# Nanobody substitutions against a bacteriophage protein

The target was a bacteriophage protein, or possibly one domain of it.

Target sequence: MITQTQVDEMKRRLKIFHTFEDDHIKSLVEQSYEDIKYRCQDFVVGANVRGTELVYERTRYAYNDALEYFYENFLPQITSFALENMKEVDYEERL

Starting nanobody, numbered sequentially along the chain: QVQLQESGGGLVQAGGSLRLSCAASGNLSSILVMGWYRQAPGKEREFVAAILNDGTTIYADSVKGRFTISRDNAKNTVYLQMNSLKPEDTAVYYCASILDRYWGQGTQVTVSS

Predicted structure:
Amino acid sequence: MITQTQVDEMKRRLKIFHTFEDDHIKSLVEQSYEDIKYRCQDFVVGANVRGTELVYERTRYAYNDALEYFYENFLPQITSFALENMKEVDYEERL
Amino acid sequence: QVQLQESGGGLVQAGGSLRLSCAASGNLSSILVMGWYRQAPGKEREFVAAILNDGTTIYADSVKGRFTISRDNAKNTVYLQMNSLKPEDTAVYYCASILDRYWGQGTQVTVSS
């Protein structure tokens, strides 16, 4: 669950000092969490340091209209996290 | 979606070699990281090897020095060269698009002692 604490941290990273974009930023953080969770399996945002940093970095790239570069620039980190965090594959998910 | 087709499995004597192939087709943007998992009877599926699109490779400790993963980007094909095979390498080997959590149907590798 993405809280205002995480939105505020994302705003700090983006150097945003107003509240006009809070809903938009929250949506981007949520989208980033869902994407990293899909690729790397679930984790606790705010507690898992590696997963949380990937969520914030993806959000920063998305906010700056640069999302296509996130996966190229962070591929080793995403892959390492996926392999470390990923549970065994369920065959039923292939359907 | 990505379609993955494994081949190259079979029966081989301990100490022998096999080369597995995985042909990928479909949405090529989802093949940034390709790899192999294996599952022996009665055991959990385990990671074997991965290759990133820049050529970086990752191996499970149990196969380092014996297995080599490679890819031919022109053919969208990933290979697993398995040397010095042991009976404990016996498993169904699955090609995977790791970051999309998608797997092929698997190919059986049986290493007889």

Every structure and binding outcome here was predicted, and none was measured.

## Variant 1: L52F+R101Q

L52F+R101Q scored below the starting design, which remained the incumbent. Binder Leu52, in CDR2, had rested against target Leu75, Pro76 and Thr79, while binder Arg101, in CDR3, had lain against target Arg39 and Gln41. The variant could not be placed reliably on the target. A phenyl ring may have been too bulky at position 52, but its effect could not be separated from the loss of the arginine.

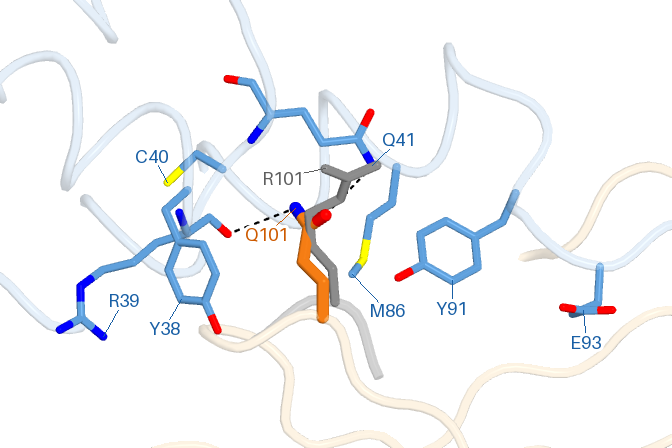
R101Q near target Tyr38, Arg39 and Gln41, with the old side chain in gray, the new one in orange and target residues in blue. Only one of the repeated predictions is pictured each time, with dashes for its possible hydrogen bonds; the text goes by what most predictions agree on, which may be fewer bonds.

## Variant 2: V33L

V33L was strongly disfavored by the calculation. Binder Val33, in CDR1, had contacted target Leu75 and Thr79, and with leucine there no dependable binding geometry emerged. Both side chains are hydrophobic, so shape was the likelier problem: the longer one may not have fitted among its neighbors in the starting design.

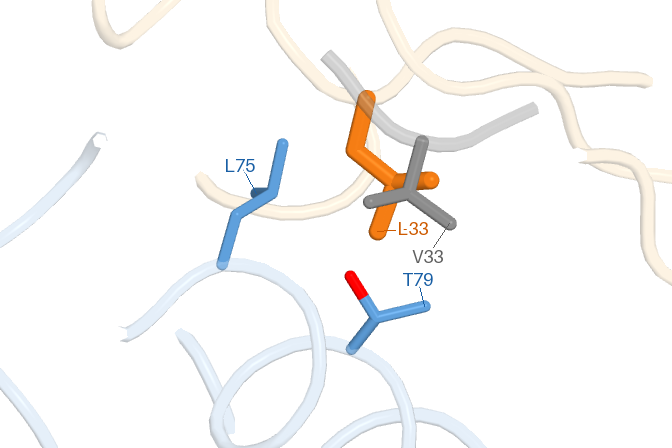
V33L beside target Leu75 and Thr79.

## Variant 3: V33L+L52E

V33L+L52E scored above the starting design and became the incumbent. The nanobody shifted on the target. Binder Leu33 touched target Thr79 but no longer Leu75. Binder Glu52 kept contact with target Leu75 and Thr79, gave up Pro76 and formed a hydrogen bond to Thr79. Elsewhere, binder Ser29 reached target Tyr71 and binder Leu32 reached target Tyr71 and Glu72, while binder Arg101 left target Arg39.

Glutamate can pack with its methylene groups and accept a hydrogen bond at its tip, which suits a threonine set among nonpolar residues. Since V33L alone had fared badly, Glu52 apparently made Leu33 acceptable, perhaps through the shift in position.

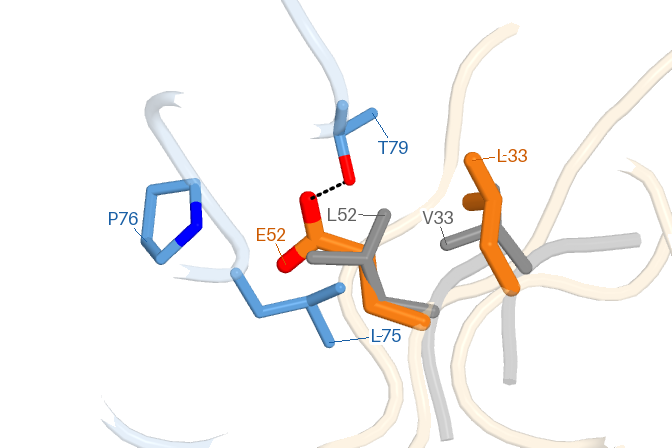
V33L+L52E with target Leu75, Pro76 and Thr79.

## Variant 4: D54N

With D54N the modelled interaction got stronger, and the substitution was carried forward. Neither aspartate nor asparagine at this CDR2 position made a persistent contact with the target. Binder Ser29 lost its packing against target Tyr71, as did binder Leu32 against target Glu72, so the contacts did not explain the gain. Removing a negative charge may have eased repulsion from a target that is acidic overall.

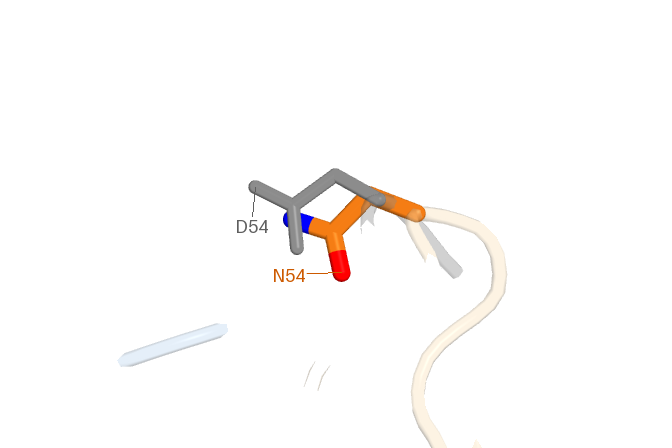
D54N, with no target residue near enough to be drawn.

## Variant 5: L32M

L32M scored far below the incumbent. Binder Leu32, in CDR1, had bridged target Tyr71 and Leu75, whereas methionine met Leu75 and Thr79 as the nanobody moved. Binder Leu28 picked up target Leu75, and binder Leu33 and Glu52 picked up target Leu83. In exchange, framework Phe47 of the binder lost target Leu83, and binder Glu52 lost both its contact with target Leu75 and its hydrogen bond to Thr79. The longer, more flexible side chain seemed to encourage a poorer alignment that the new contacts did not offset.

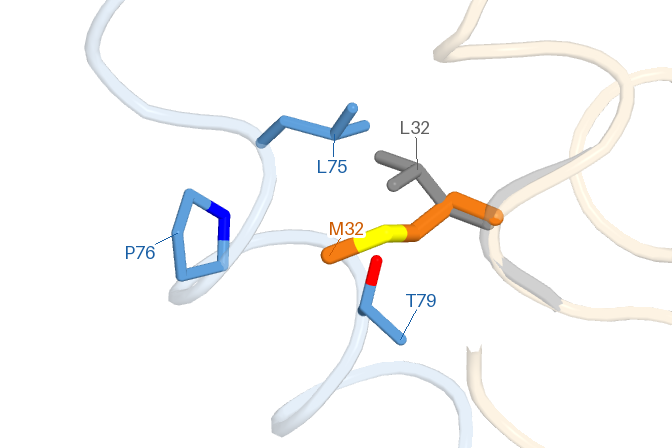
L32M near target Leu75, Pro76 and Thr79, with the old binder superimposed on the new pose.

## Variant 6: L32N+L99I

The calculation heavily disfavored L32N+L99I. Binder Leu32 had contacted target Tyr71 and Leu75, and binder Leu99, in CDR3, had contacted target Arg39 and Ile78. No convincing complex was found for the variant. Asparagine put a polar amide at a largely nonpolar contact, and isoleucine moved a branch closer to the backbone; either could have been responsible.

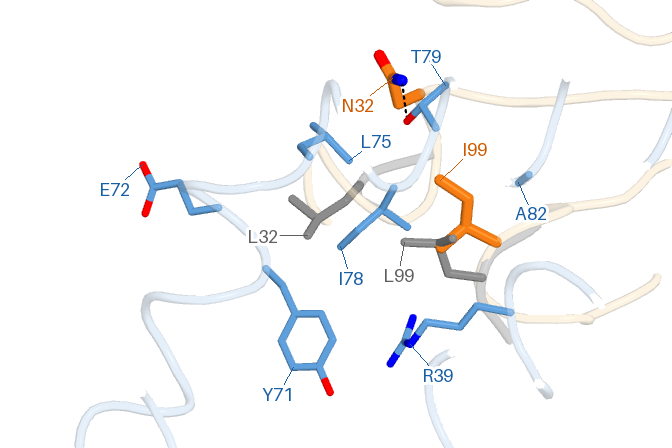
L32N+L99I among target Arg39, Tyr71, Leu75 and Ile78.

## Variant 7: I98D

I98D made the modelled interaction much weaker. Binder Ile98, in CDR3, had sat against target Leu83, and with aspartate the nanobody's placement became uncertain. Burying a carboxylate against leucine strips away its water without supplying a polar partner, which probably contributed.

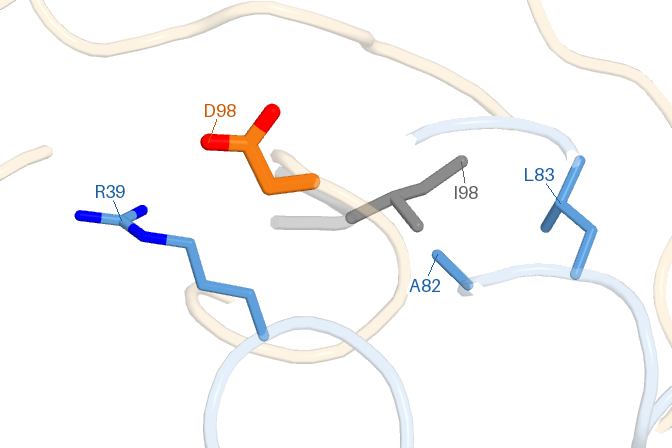
I98D near target Arg39, Ala82 and Leu83, with the variant superimposed on the earlier design's pose.

## Variant 8: L33W

L33W fell far below the incumbent in the calculation. Binder Leu33 had packed against target Thr79, but the tryptophan variant yielded no trustworthy complex. The rigid indole was probably too large for a site where even leucine had depended on its surroundings.

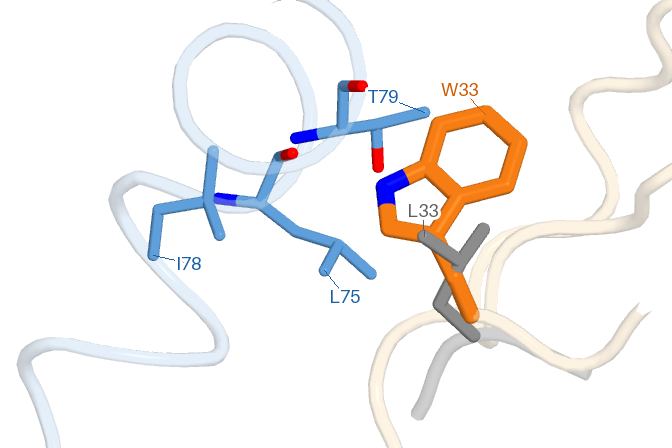
L33W near target Leu75, Ile78 and Thr79, overlaid on the earlier design's pose.

## Variant 9: A50S+I98G

A50S+I98G was strongly disfavored by the calculation. Binder Ala50, in CDR2, had only grazed target Leu83, while binder Ile98 had packed against it. The variant had no well-defined bound position. Glycine removed a hydrophobic side chain and may have loosened CDR3, an explanation consistent with I98D, although the added hydroxyl at position 50 could also have mattered.

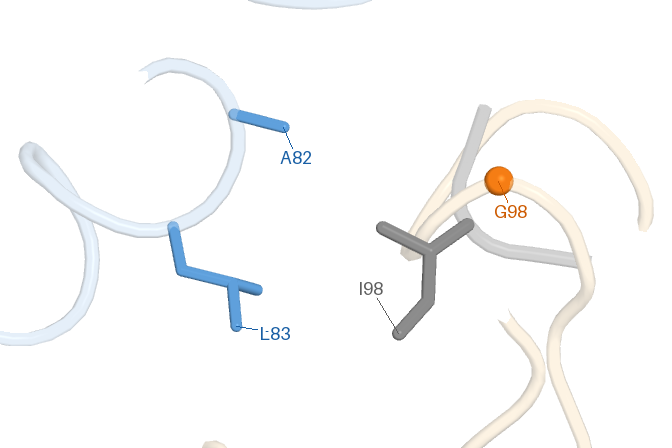
I98G beside target Ala82 and Leu83, overlaid on the earlier design's pose.

## Variant 10: S29V+N53Y

S29V+N53Y was favored by the calculation and became the incumbent. In CDR1, binder Ser29 had only brushed target Arg39, whereas Val29 packed against target Tyr71. In CDR2, binder Asn53 had hydrogen-bonded to target Glu72, whereas Tyr53 made only glancing contact with Glu72 and Leu75. Binder Leu32 also regained target Glu72. Nonpolar packing on the target's aromatic ring may have outweighed the lost hydrogen bond, but neither substitution was tested alone.

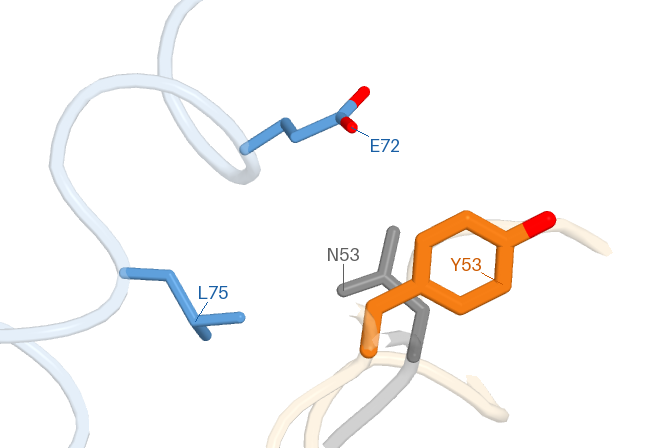
N53Y beside target Glu72 and Leu75.

## Variant 11: L32E+L99M

The modelled interaction got much weaker with L32E+L99M. Binder Leu32 had nestled against target Tyr71, Glu72 and Leu75. Binder Leu99 had contacted target Arg39 and Ile78, with a backbone hydrogen bond to Arg39. The variant could not be positioned with confidence. A carboxylate at position 32 may have been repelled by target Glu72 and poorly matched to Leu75, though methionine at position 99 may have shared the blame.

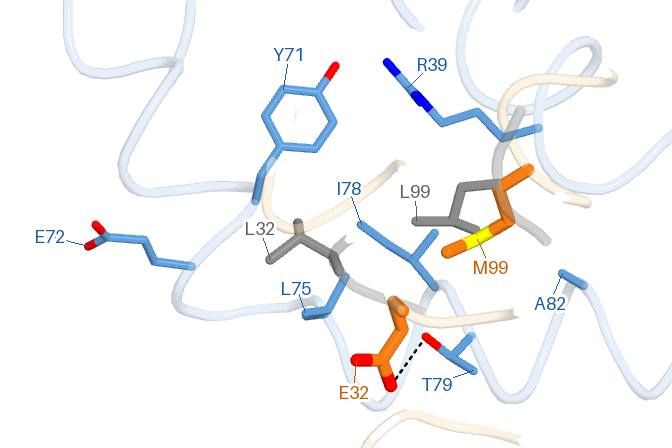
L32E+L99M among target Arg39, Tyr71, Glu72, Leu75 and Ile78.

## Variant 12: L32I

L32I scored far below the incumbent. Where binder Leu32 had reached target Tyr71, Glu72 and Leu75, isoleucine retained only Leu75. The nanobody shifted, and binder Glu52 lost its hydrogen bond to target Thr79, as it had with L32M. Leucine and isoleucine are isomers, so this site appeared to depend on leucine's particular branching as well as its hydrophobicity.

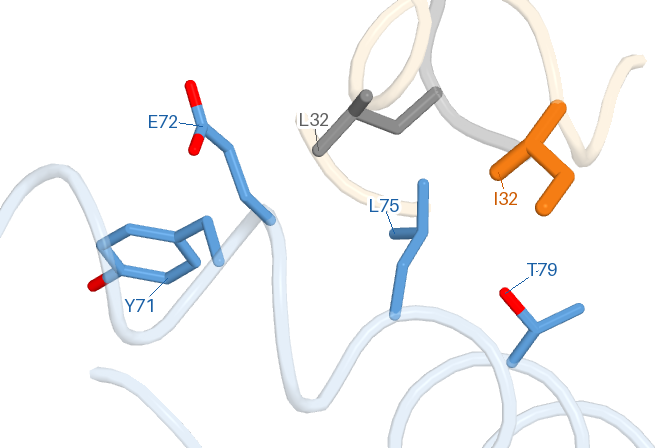
L32I with target Tyr71, Glu72, Leu75 and Thr79.

## Variant 13: L33V+E52L

L33V+E52L, which restored the starting residues at both positions, was disfavored by the calculation. Binder Val33 contacted target Leu75 as well as Thr79. Binder Leu52 touched the same target residues, as glutamate had, but its side chain could not hydrogen-bond to Thr79. Binder Asp100 gained a backbone hydrogen bond to target Arg94, and binder Arg101 replaced Leu99 in packing against target Arg39. The result fitted a useful role for the glutamate's hydrogen bond, without isolating it.

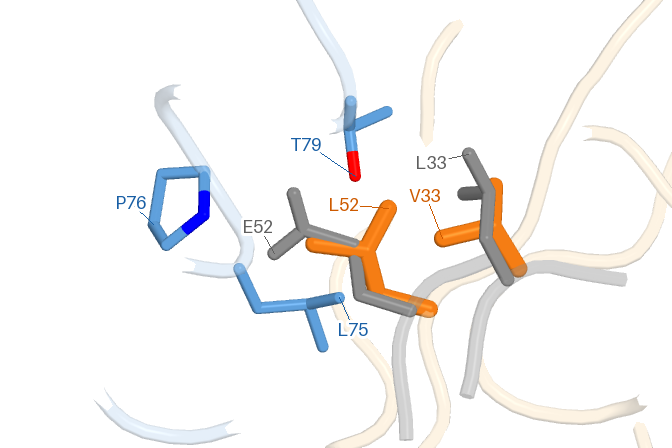
L33V+E52L against target Leu75, Pro76 and Thr79.

## Variant 14: S97G+Y102D

S97G+Y102D greatly weakened the modelled interaction. In the binder's CDR3, Ser97 had made no lasting target contact, and Tyr102 had only skimmed target Arg94. Neither replacement engaged the target consistently, so the contacts did not account for so large a loss. The original residues may have supported the loop's shape, or the extra negative charge may have been unwelcome.

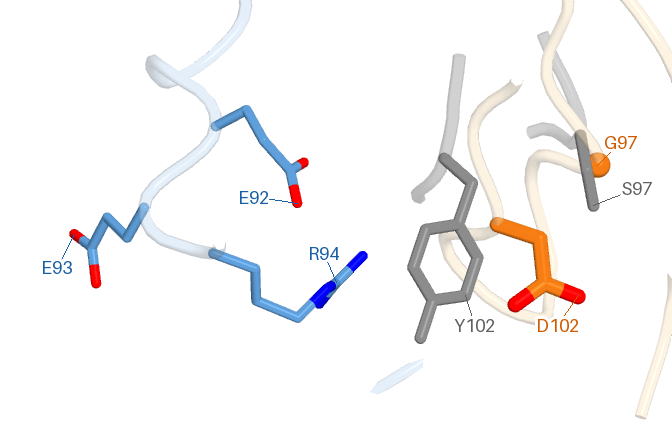
S97G+Y102D near target Glu92, Glu93 and Arg94.

## Variant 15: V29A+Y53T

V29A+Y53T scored below the incumbent. Binder Ala29 lost valine's packing against target Tyr71 and made only faint contact with target Arg39. Binder Thr53, like the tyrosine before it, stayed at the fringe of target Glu72 and Leu75. The clearer change was at position 29, suggesting that alanine was too short, although a contribution from position 53 remained possible.

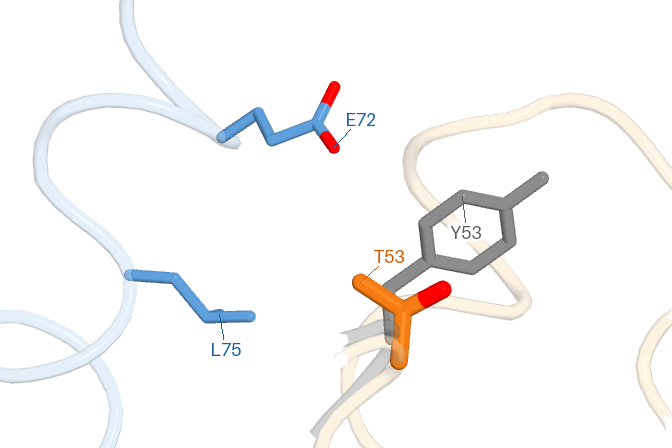
Y53T beside target Glu72 and Leu75.

## Variant 16: V29S+L33V

The calculation strongly disfavored V29S+L33V. Binder Ser29 gave up target Tyr71 for a slight touch on Arg39, and binder Leu32 lost target Glu72. Binder Val33 kept target Thr79 and added Leu75. Once again, a smaller residue at position 29 accompanied a poorer result. Separating binder Leu33 from its partner Glu52 may have added to the cost, but the two effects were not resolved.

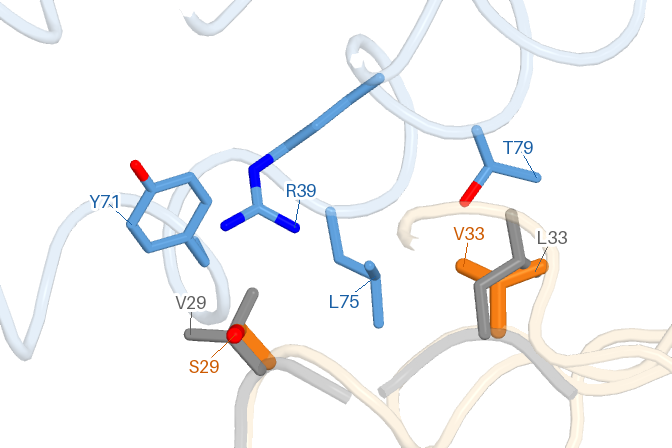
V29S+L33V with target Arg39, Tyr71, Leu75 and Thr79.

## Variant 17: I98L

With I98L the modelled interaction became much weaker. Binder Ile98 had packed against target Leu83, and the leucine variant gave no reliable bound arrangement. Size and hydrophobicity were preserved, so isoleucine's branch near the backbone probably mattered, either for the local fit or for the conformation of CDR3.

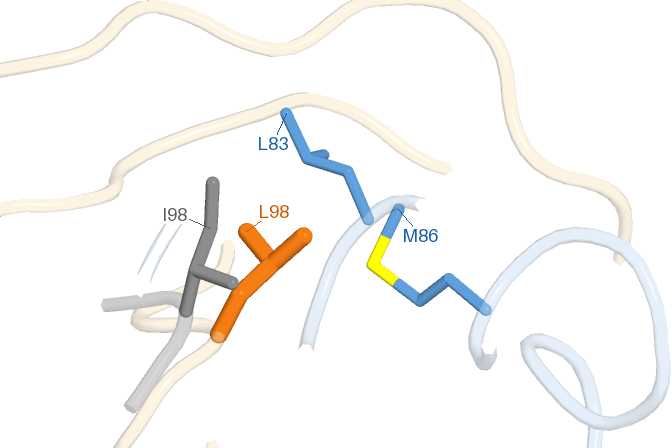
I98L near target Leu83 and Met86.

## Final design: S29V+V33L+L52E+N53Y+D54N

Variant 10, which included the substitutions from variants 3 and 4, was the best design overall. It scored far above the starting nanobody, and its interface was predicted with confidence.

Final sequence: QVQLQESGGGLVQAGGSLRLSCAASGNLVSILLMGWYRQAPGKEREFVAAIEYNGTTIYADSVKGRFTISRDNAKNTVYLQMNSLKPEDTAVYYCASILDRYWGQGTQVTVSS

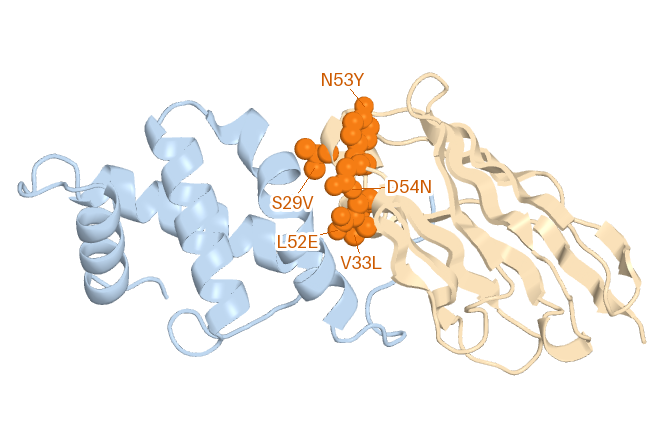
The whole final complex, with the target in pale blue, the binder in pale orange and side chains that differ from the start as orange spheres.

## What the predictions favored

The predictions favored closely fitted nonpolar side chains along the target's helical surface from Tyr71 to Leu83. Binder Val29 met target Tyr71, and binder Leu32 spanned target Tyr71, Glu72 and Leu75. Binder Leu33 and Glu52 did best as a pair, supplying packing and a hydrogen bond at target Thr79. Binder Phe47, Ile58 and Ile98 gathered around target Leu83. Neutral Asn54 was preferred to aspartate in the binder, while the separate value of its Tyr53 remained unknown.

The binder's CDR3 also held a second patch. Its Leu99 packed against target Arg39 and Ile78, and its Asp100 formed a salt bridge with target Arg39; these two made backbone hydrogen bonds to target Arg39 and Tyr38, respectively. Binder Arg101 lay against target Tyr38, and binder framework residues Tyr37 and Trp103 met target Met86 and Tyr91. Binder Asp100, Ile58 and the framework were never varied, so their importance was inferred from structure alone.

The calculation disfavored every variant that replaced binder Leu32 or Ile98, even with an isomer. It also argued against tryptophan at binder position 33, and against leucine there while position 52 was still leucine. With less certainty, because the substitutions came in pairs, it argued against shrinking binder Val29 or disturbing binder Ser97, Leu99, Arg101 and Tyr102.